Engineer: The target is a DUF1257 domain-containing protein: MTEPKFDLPPKAPPEVVAERDALADEVCRELARTGLPVHRGDLDDSAEKRPGARVHVTPFVDGGVYVNWTTNAELRDTALDLFAQGIDYADPPPVLRHYNSVLQHMRAALSEILASAGFEVTEPDRHGHGSMIQVKGFRP

The starting nanobody, numbered sequentially along its chain: QVQLVESGGGLVQPGRSLRLSCAASGYIYVLFTRAWYRQAPGKQRELVASIGMFGSTYYADSVKGRFTISRDNGKNTVYLQMNSLKPEDTAVYYCNVDENAYWGQGTQVTVSS

Backbone model:
Amino acid sequence: MTEPKFDLPPKAPPEVVAERDALADEVCRELARTGLPVHRGDLDDSAEKRPGARVHVTPFVDGGVYVNWTTNAELRDTALDLFAQGIDYADPPPVLRHYNSVLQHMRAALSEILASAGFEVTEPDRHGHGSMIQVKGFRP
Amino acid sequence: QVQLVESGGGLVQPGRSLRLSCAASGYIYVLFTRAWYRQAPGKQRELVASIGMFGSTYYADSVKGRFTISRDNGKNTVYLQMNSLKPEDTAVYYCNVDENAYWGQGTQVTVSS
């Protein structure tokens, strides 16, 4: 089926994106200072599979600076294999429950660590099934 | 790179059905929350439905009972079954991964007599 072409969501002004980029660098510096492995990632960084905190910027008007946790490839690839085979959502395999638990606990830890350092953080998915946090800025 | 490709939009009469699909490349993201948003002309983009890693779902009040989100993990694809369509459902529909981290290009749904 041929779809009509549509625009992506509106982009934020370049100066807003630059502010997000600077904020993302501050987040990386703080996470590194706490001893956590951390790196900048975005859509173009899809080949980078390093474990640790991944900090990335999106350019949309409703976008921002996002942080999530990336596990070692062994755990992730095992989880992906099982997920791709199909799972019973009511009773997922133990390794998938473990994988999700790691993501959720590390999200909570990153949120609290960044908040204690003076960053303003929120949960973008208020319905409780996201793996990301959003960093909105510094509190003066 | 992650690519999201929406399909299944079109022009339909009120009361009819459409099924939207969102195929994702970049296998790593199949585990994350997938969502459908929509944006009508002159309105803000709104969350329509989402589905989490273990199948938990959310629906906007305006679509509850009419729309169903589902996922096929083997195909890395998320669907939105839209029944009993109304003119108010007219919008560009976008799929999303990671709560605004990755977006598709959108597919137009027009409901008109």
């Amino acid at each position: 089926m041929t779809e009509p072409k549509f625009d992506l969501p509106p982009k934020a002004p370049p100066e807003v994106v630059a502010e997000r980029d600077a904020l993302a660098d501050e987040v990386c510096r703080e996470l590194a200072r706490t001893g956590l492995p951390v790196h900048r990632g975005d859509l173009d960084d899809s080949a980078e599979k390093r474990p640790g905190a991944r900090v990335h910027v999106t350019p949309f008007v409703d976008g921002g600076v996002y942080v999530n946790w990336t596990t070692n490839a062994e755990l992730r690839d095992t989880a992906l294999d099982l997920f791709a085979q199909g799972i019973d959502y009511a009773d997922p395999p133990p390794v998938l429950r473990h994988y999700n638990s790691v993501l959720q606990h590390m999200r909570a830890a990153l949120s609290e660590i960044l908040a204690s350092a003076g960053f303003e953080v929120t949960e973008p998915d208020r319905h409780g099934h996201g793996s990301m946090i959003q960093v909105k800025g510094f509190r003066p | 790179q992650v690519q999201l490709v929406e399909s299944g939009g079109g022009l339909v009469q009120p009361g009819r059905s459409l099924r939207l699909s969102c195929a994702a490349s970049g296998y790593i993201y199949v585990l994350f929350t997938r969502a459908w948003y929509r944006q009508a002309p002159g309105k803000q983009r709104e969350l329509v439905a989402s589905i989490g890693m273990f199948g938990s779902t959310y629906y906007a009040d305006s679509v509850k009972g009419r729309f169903t989100i589902s996922r096929d993990n083997g195909k890395n694809t998320v669907y939105l079954q839209m029944n009993s369509l109304k003119p108010e459902d007219t919008a560009v529909y976008y799929c999303n991964v990671d709560e605004n981290a990755y977006w598709g290009q959108g597919t137009q749904v027009t409901v008109s007599s």

Analyst: Every structure and binding effect here is predicted by computation, not measured.

Engineer: What happens with serine 50 to threonine, in the binder's CDR2?

Analyst: Predicted binding stays about level. Ser50 hydrogen-bonds to the target's His129, whereas threonine packs against that histidine and bonds to the backbone of His127. The pose shifts, apparently trading one set of loop contacts for an equivalent one. The starting design remains the incumbent.

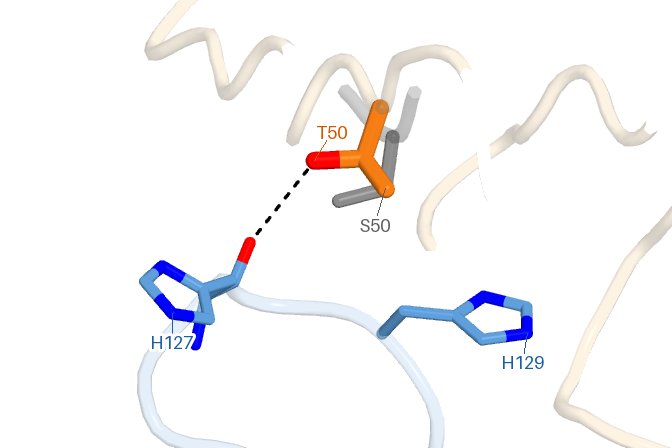
Serine 50 to threonine near His127 and His129, with the old side chain gray, the new one orange and target residues blue. These views use one predicted model apiece and draw its polar contacts as dashes; the description keeps to bonds found in a majority of the models.

Engineer: And aspartate 98 to glutamate, in CDR3?

Analyst: The modelled interaction gets stronger. Asp98 rests against the target's Met132; glutamate keeps that contact and hydrogen-bonds to Ser131, including its backbone. The charge is unchanged, so the extra methylene probably lets the carboxylate reach these partners. Elsewhere, binder Leu31 and Phe32 gain packing on target Arg76 and Leu43, respectively. This becomes the incumbent.

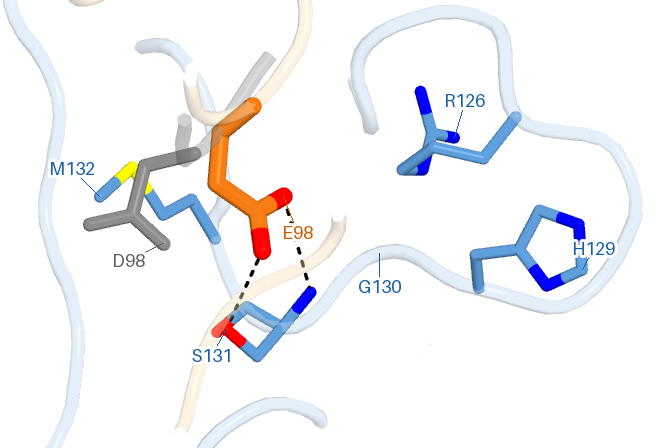
Aspartate 98 to glutamate beside the target's Ser131 and Met132.

Engineer: What about glycine 55 to tyrosine in CDR2, with glutamate 98 to isoleucine?

Analyst: That variant falls far behind in the prediction, with no reliable placement on the target. Isoleucine's side chain cannot replace Glu98's hydrogen bonds to target Ser131, and a bulky ring may not fit where Gly55 grazes target Tyr89. Either edit could be responsible.

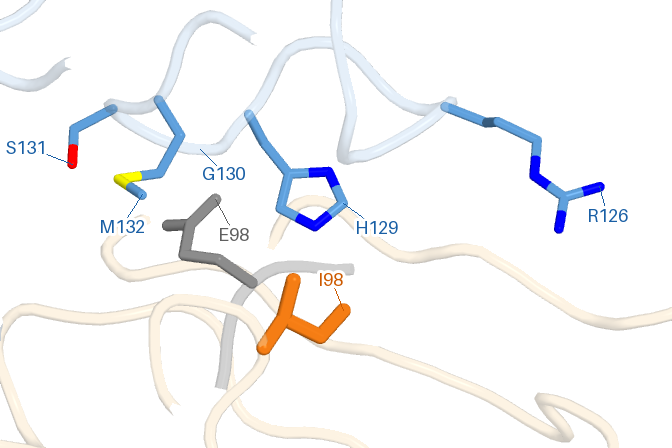
Glutamate 98 to isoleucine, shown with the target's Ser131 and Met132.

Engineer: In CDR1, how do valine 30 to tyrosine and phenylalanine 32 to glutamine fare together?

Analyst: They are predicted to weaken binding, and the pose is too uncertain to read. In the incumbent, Val30 lies against the target's helical Leu80 and Phe83, and Phe32 against its Leu43 and Met132. Tyrosine might crowd the first hydrophobic patch, or polar glutamine might cover the second poorly.

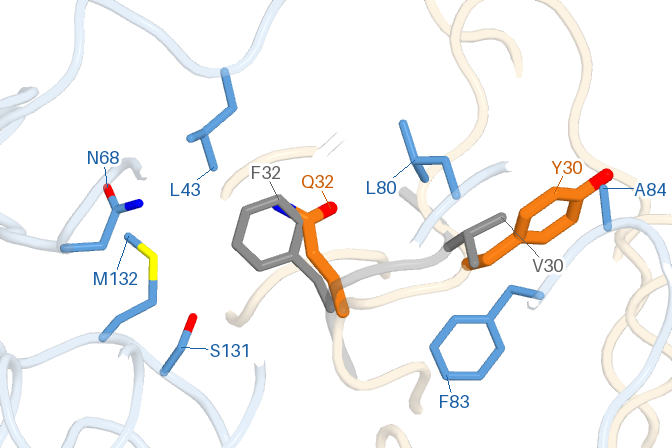
Valine 30 to tyrosine and phenylalanine 32 to glutamine, with target Leu43, Leu80, Phe83 and Met132.

Engineer: Does tyrosine 58 to phenylalanine, in CDR2, matter?

Analyst: It makes little difference to predicted binding. Either ring packs against the target's His127, which suggests the hydroxyl contributes little. The incumbent keeps tyrosine.

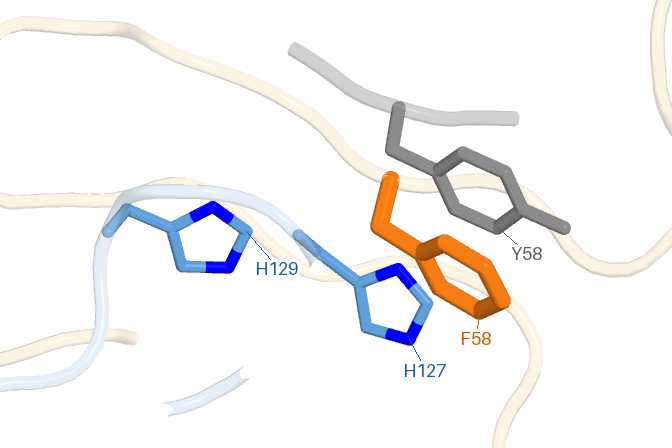
Tyrosine 58 to phenylalanine near the target's His127 and His129.

Engineer: How about tyrosine 27 to arginine, in CDR1?

Analyst: This variant is predicted to bind more tightly. Tyr27 lies on the target's Leu80 and Ala84. Arginine still packs on Leu80 and forms a salt bridge with neighbouring Asp81. A long aliphatic stem with a positive tip plausibly suits a helix presenting hydrophobic and acidic residues side by side. Although some contacts go, including binder Phe32's with target Met132, it is the new incumbent, carrying Arg27 and Glu98.

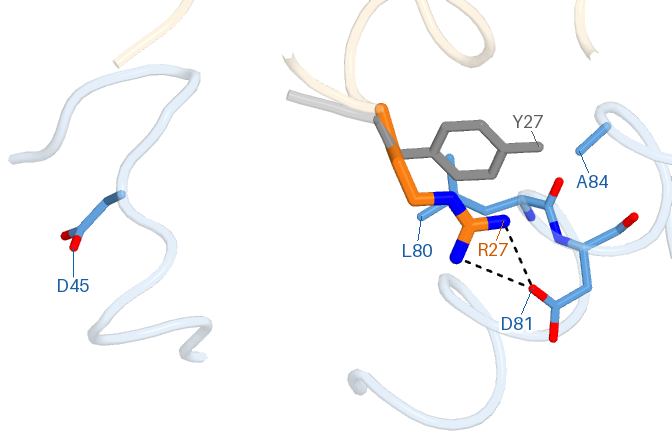
Tyrosine 27 to arginine beside the target's Leu80, Asp81 and Ala84.

Engineer: What does serine 56 to threonine do in CDR2?

Analyst: The modelled interaction hardly changes. Threonine packs on the target's His129, which serine only brushes. However, binder Val30 loses target Phe83, and binder Glu99 approaches the like-charged target Asp125, perhaps cancelling any benefit. Serine stays.

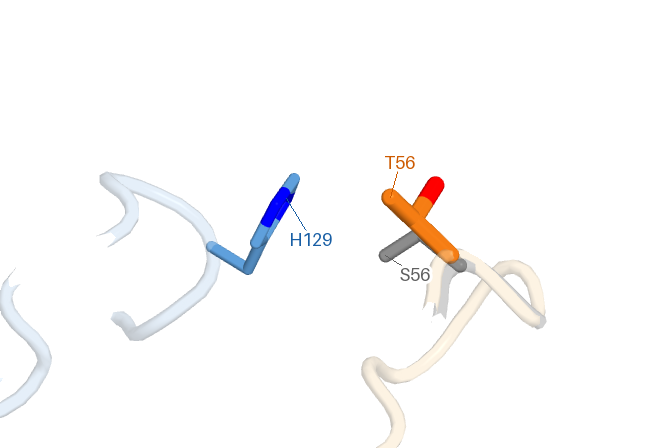
Serine 56 to threonine next to the target's His129.

Engineer: And glycine 55 to alanine?

Analyst: It comes out roughly even in the prediction. The added methyl turns a glancing contact with target Tyr89 into packing, and binder Ser56 bonds to target His129. There seems to be room for a small side chain, but no clear reward, so glycine remains.

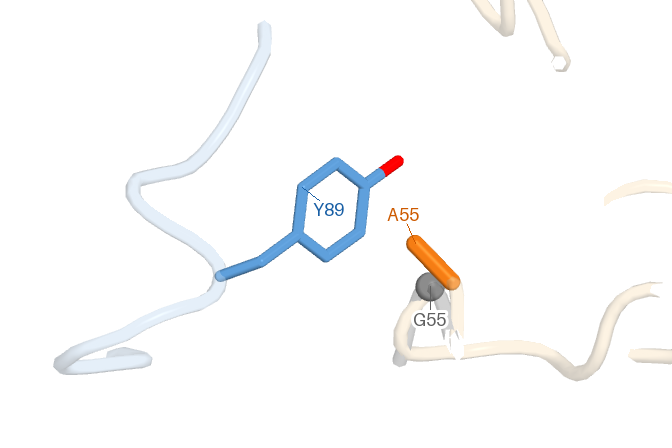
Glycine 55 to alanine beside the target's Tyr89.

Engineer: At the end of CDR3, what comes of tyrosine 102 to phenylalanine?

Analyst: Predicted binding is essentially unchanged. Both residues lean on the target's Leu43, a hydrophobic contact that appears to need no hydroxyl. The incumbent stands.

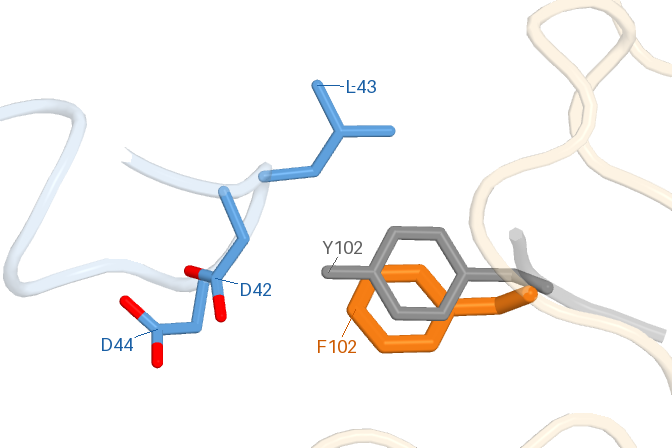
Tyrosine 102 to phenylalanine near the target's Asp42, Leu43 and Asp44.

Engineer: What about glutamate 99 to tyrosine, also in CDR3?

Analyst: It neither strengthens nor weakens predicted binding appreciably. Glu99 has no consistent partner, while tyrosine packs against and hydrogen-bonds to target Asp125, and binder Ala101 meets target Leu43. The contacts look favorable and do not explain the flat result. The edit is not kept.

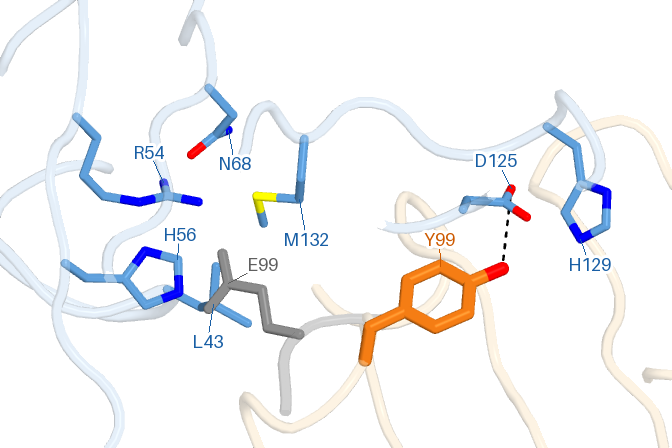
Glutamate 99 to tyrosine, with the target's Leu43, Asp125 and His129.

Engineer: Suppose we pair phenylalanine 54 to histidine, in CDR2, with glutamate 98 to aspartate?

Analyst: The modelled interaction gets much weaker, and no trustworthy pose emerges. Phe54 occupies a largely hydrophobic site formed by the target's Phe83, Ile87, Pro92, Leu96 and Asn100, which may disfavor polar histidine. Shortening Glu98 probably also forfeits its bond to the backbone of target Ser131. The starting design has a pose with Asp98, which casts suspicion on histidine without isolating it.

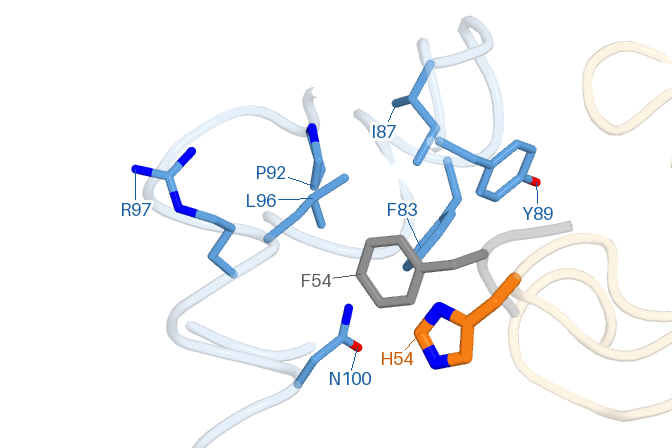
Phenylalanine 54 to histidine among the target's Phe83, Ile87, Pro92, Leu96 and Asn100.

Engineer: And valine 30 to isoleucine with phenylalanine 54 to methionine?

Analyst: The pair comes out ahead in the prediction. Where Val30 touches the target's Phe83, the larger isoleucine also reaches Leu80 and Ala84. Met54 retains target Phe83, Pro92 and Asn100 but gives up Ile87 and Leu96, while binder Ser56 gains packing and a hydrogen bond with target His129. Fuller coverage of the helix or methionine's flexibility could help; their shares cannot be separated. Both edits enter the incumbent.

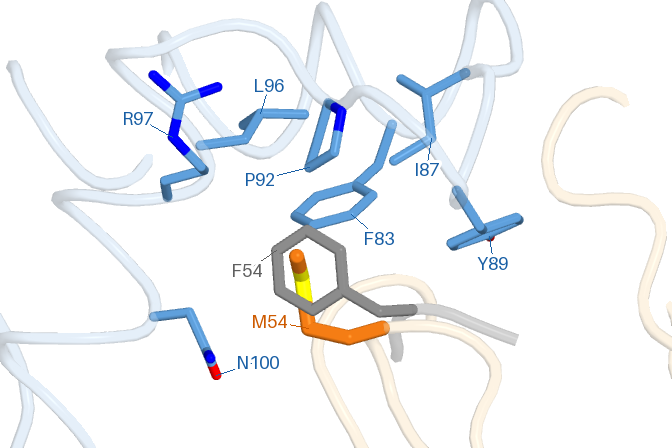
Phenylalanine 54 to methionine near the target's Phe83, Pro92 and Asn100.

Engineer: With Met54 next door, how does glycine 55 to alanine fare?

Analyst: Again, predicted binding barely moves. Alanine packs on the target's Tyr89, and binder Glu99 picks up target Met132, but binder Ser56 stops packing on target His129. The methyl looks merely tolerated in both settings and is left out.

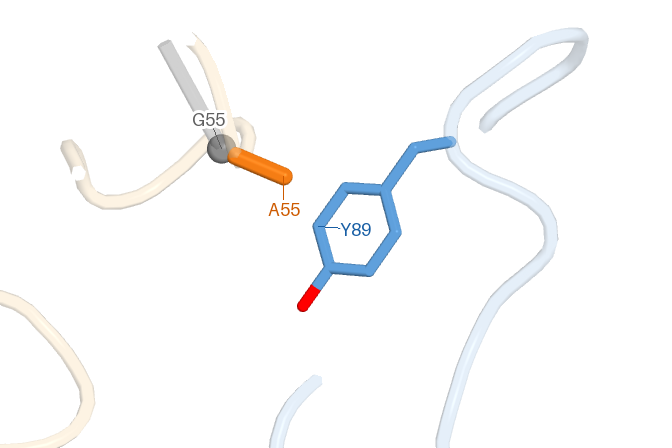
Glycine 55 to alanine next to the target's Tyr89.

Engineer: What happens with leucine 31 to alanine in CDR1, plus glutamate 99 to glycine?

Analyst: That variant is predicted to bind more weakly. Leu31 nestles among the target's helical Arg76, Ala79, Leu80, Phe83 and Tyr99; alanine only skims Leu80 and Tyr99. Glu99 merely brushes target Tyr66, and glycine forms a backbone hydrogen bond with target Gly128, but binder Ser50 and Ser56 lose their bonds to target His129. The emptied pocket is a likely cause, though the loop rearrangement may contribute.

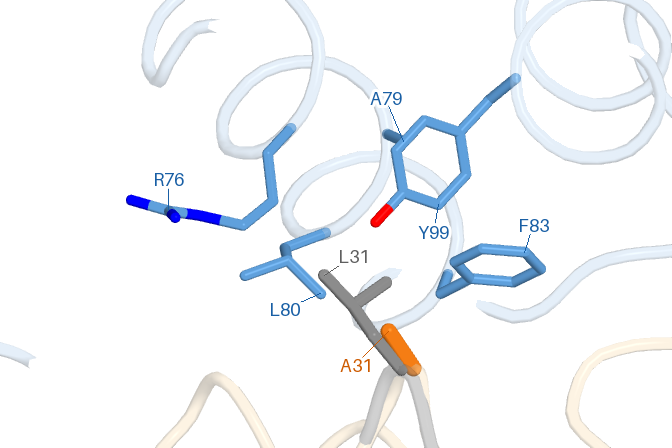
Leucine 31 to alanine among the target's Arg76, Ala79, Leu80, Phe83 and Tyr99.

Engineer: And leucine 31 to tyrosine, with tyrosine 58 to glycine?

Analyst: These are predicted to weaken binding sharply. Tyr31 lies against target Leu43 instead of filling leucine's pocket, perhaps because the ring is too large. Gly58 swaps ring packing on target His127 for a backbone hydrogen bond. The pose shifts, with binder Ile30 losing target Ala84 and binder Met54 losing target Phe83. Neither edit can be blamed alone, and the incumbent holds.

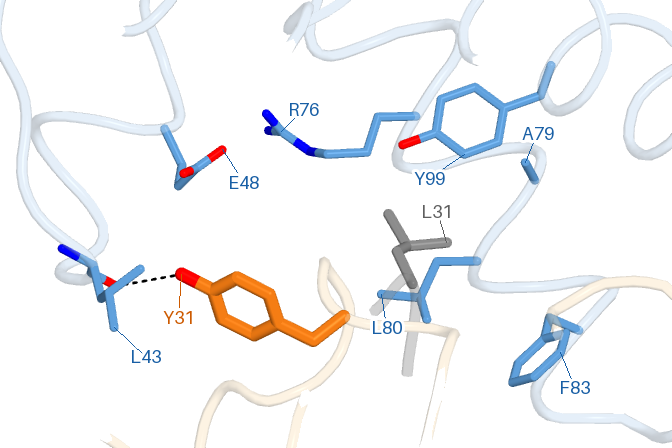
Leucine 31 to tyrosine, with the target's Leu43, Leu80, Phe83 and Tyr99.

Engineer: How about tyrosine 58 to leucine, with alanine 101 to isoleucine in CDR3?

Analyst: The prediction puts them about level with the incumbent. Leu58 packs on target His129 instead of His127. Ala101 scarcely reaches the target's Thr58 and Phe60, whereas isoleucine packs against its His56, Tyr66 and Met132. Binder Glu98 gains a salt bridge to target Arg54, but binder Trp103 loses target Pro9. Gains and losses may balance, and neither edit is retained.

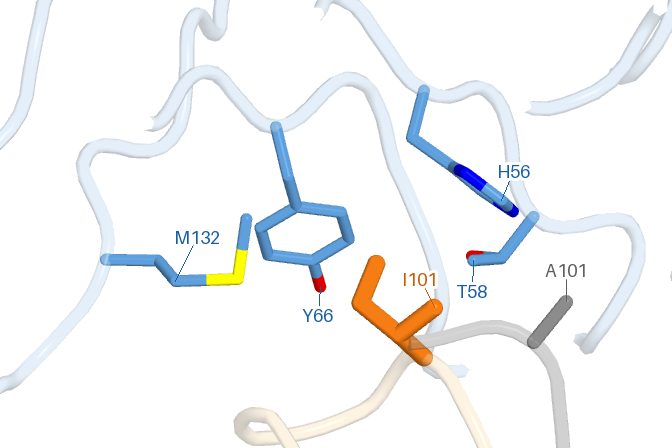
Alanine 101 to isoleucine near target His56, Tyr66 and Met132, with the old binder laid onto the new pose.

Engineer: What about threonine 33 to arginine in CDR1, with glutamate 99 to histidine?

Analyst: The modelled interaction is about as strong as before. Thr33 touches the target's His129; arginine extends along Gly128, His129 and Gly130. His99 also packs on His129, in place of Glu99's faint contact with target Tyr66. Binder Ser50 and Ser56 lose their hydrogen bonds to His129, so the new packing may simply replace them. The incumbent is unchanged.

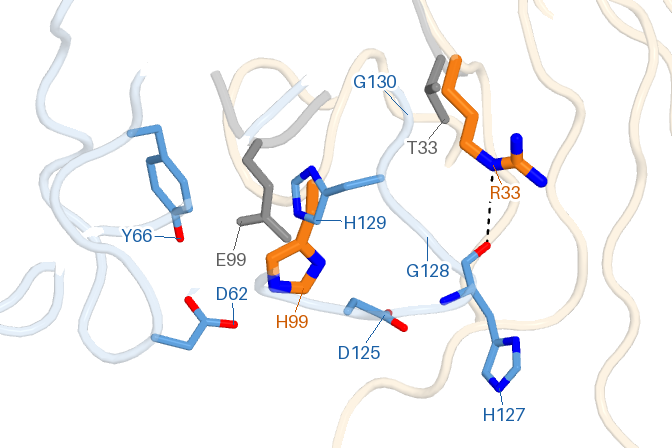
Threonine 33 to arginine and glutamate 99 to histidine around the target's Gly128, His129 and Gly130.

Engineer: Which design is best overall?

Analyst: The incumbent with Arg27, Ile30, Met54 and Glu98. It comes out far ahead of the start in the prediction, with a confidently modelled interface.

Its sequence is: QVQLVESGGGLVQPGRSLRLSCAASGRIYILFTRAWYRQAPGKQRELVASIGMMGSTYYADSVKGRFTISRDNGKNTVYLQMNSLKPEDTAVYYCNVEENAYWGQGTQVTVSS

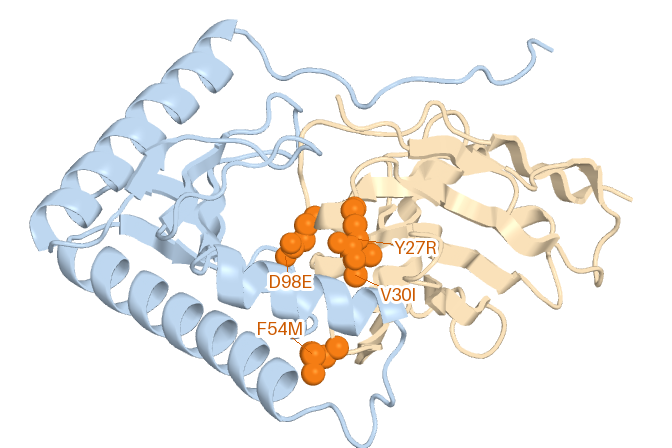
The whole final complex, with the target pale blue, the binder pale orange and side chains that differ from the start as orange spheres.

Engineer: What does this target want from a binder?

Analyst: The predictions favor aliphatic side chains over the target's helical patch around Leu80, Phe83 and Tyr99. The binder supplies Ile30, a snug Leu31, Met53 and Met54, with phenylalanine also workable at 54. The clearest single gains are charged residues with enough reach: binder Arg27 for target Asp81, and binder Glu98 for hydrogen bonding to target Ser131.

Binder Thr33, Ser50, Ser56 and Tyr58 hold the target loop bearing His127 and His129, where added contacts bring no clear predicted gain. Binder Phe32 covers target Leu43, and framework Arg45, Val92, Trp103 and Gln108 meet the target around Phe6, Pro9, Phe60 and Asp62.

The predictions argue against shrinking or greatly enlarging binder Leu31, putting tyrosine at 30 or 55, making 32 or 54 polar, stripping 58 to glycine, or making 98 hydrophobic. Those warnings come from paired edits, so each is tentative. Overall, they favor closely fitted hydrophobic packing on the helices, supported by polar side chains long enough to reach their partners.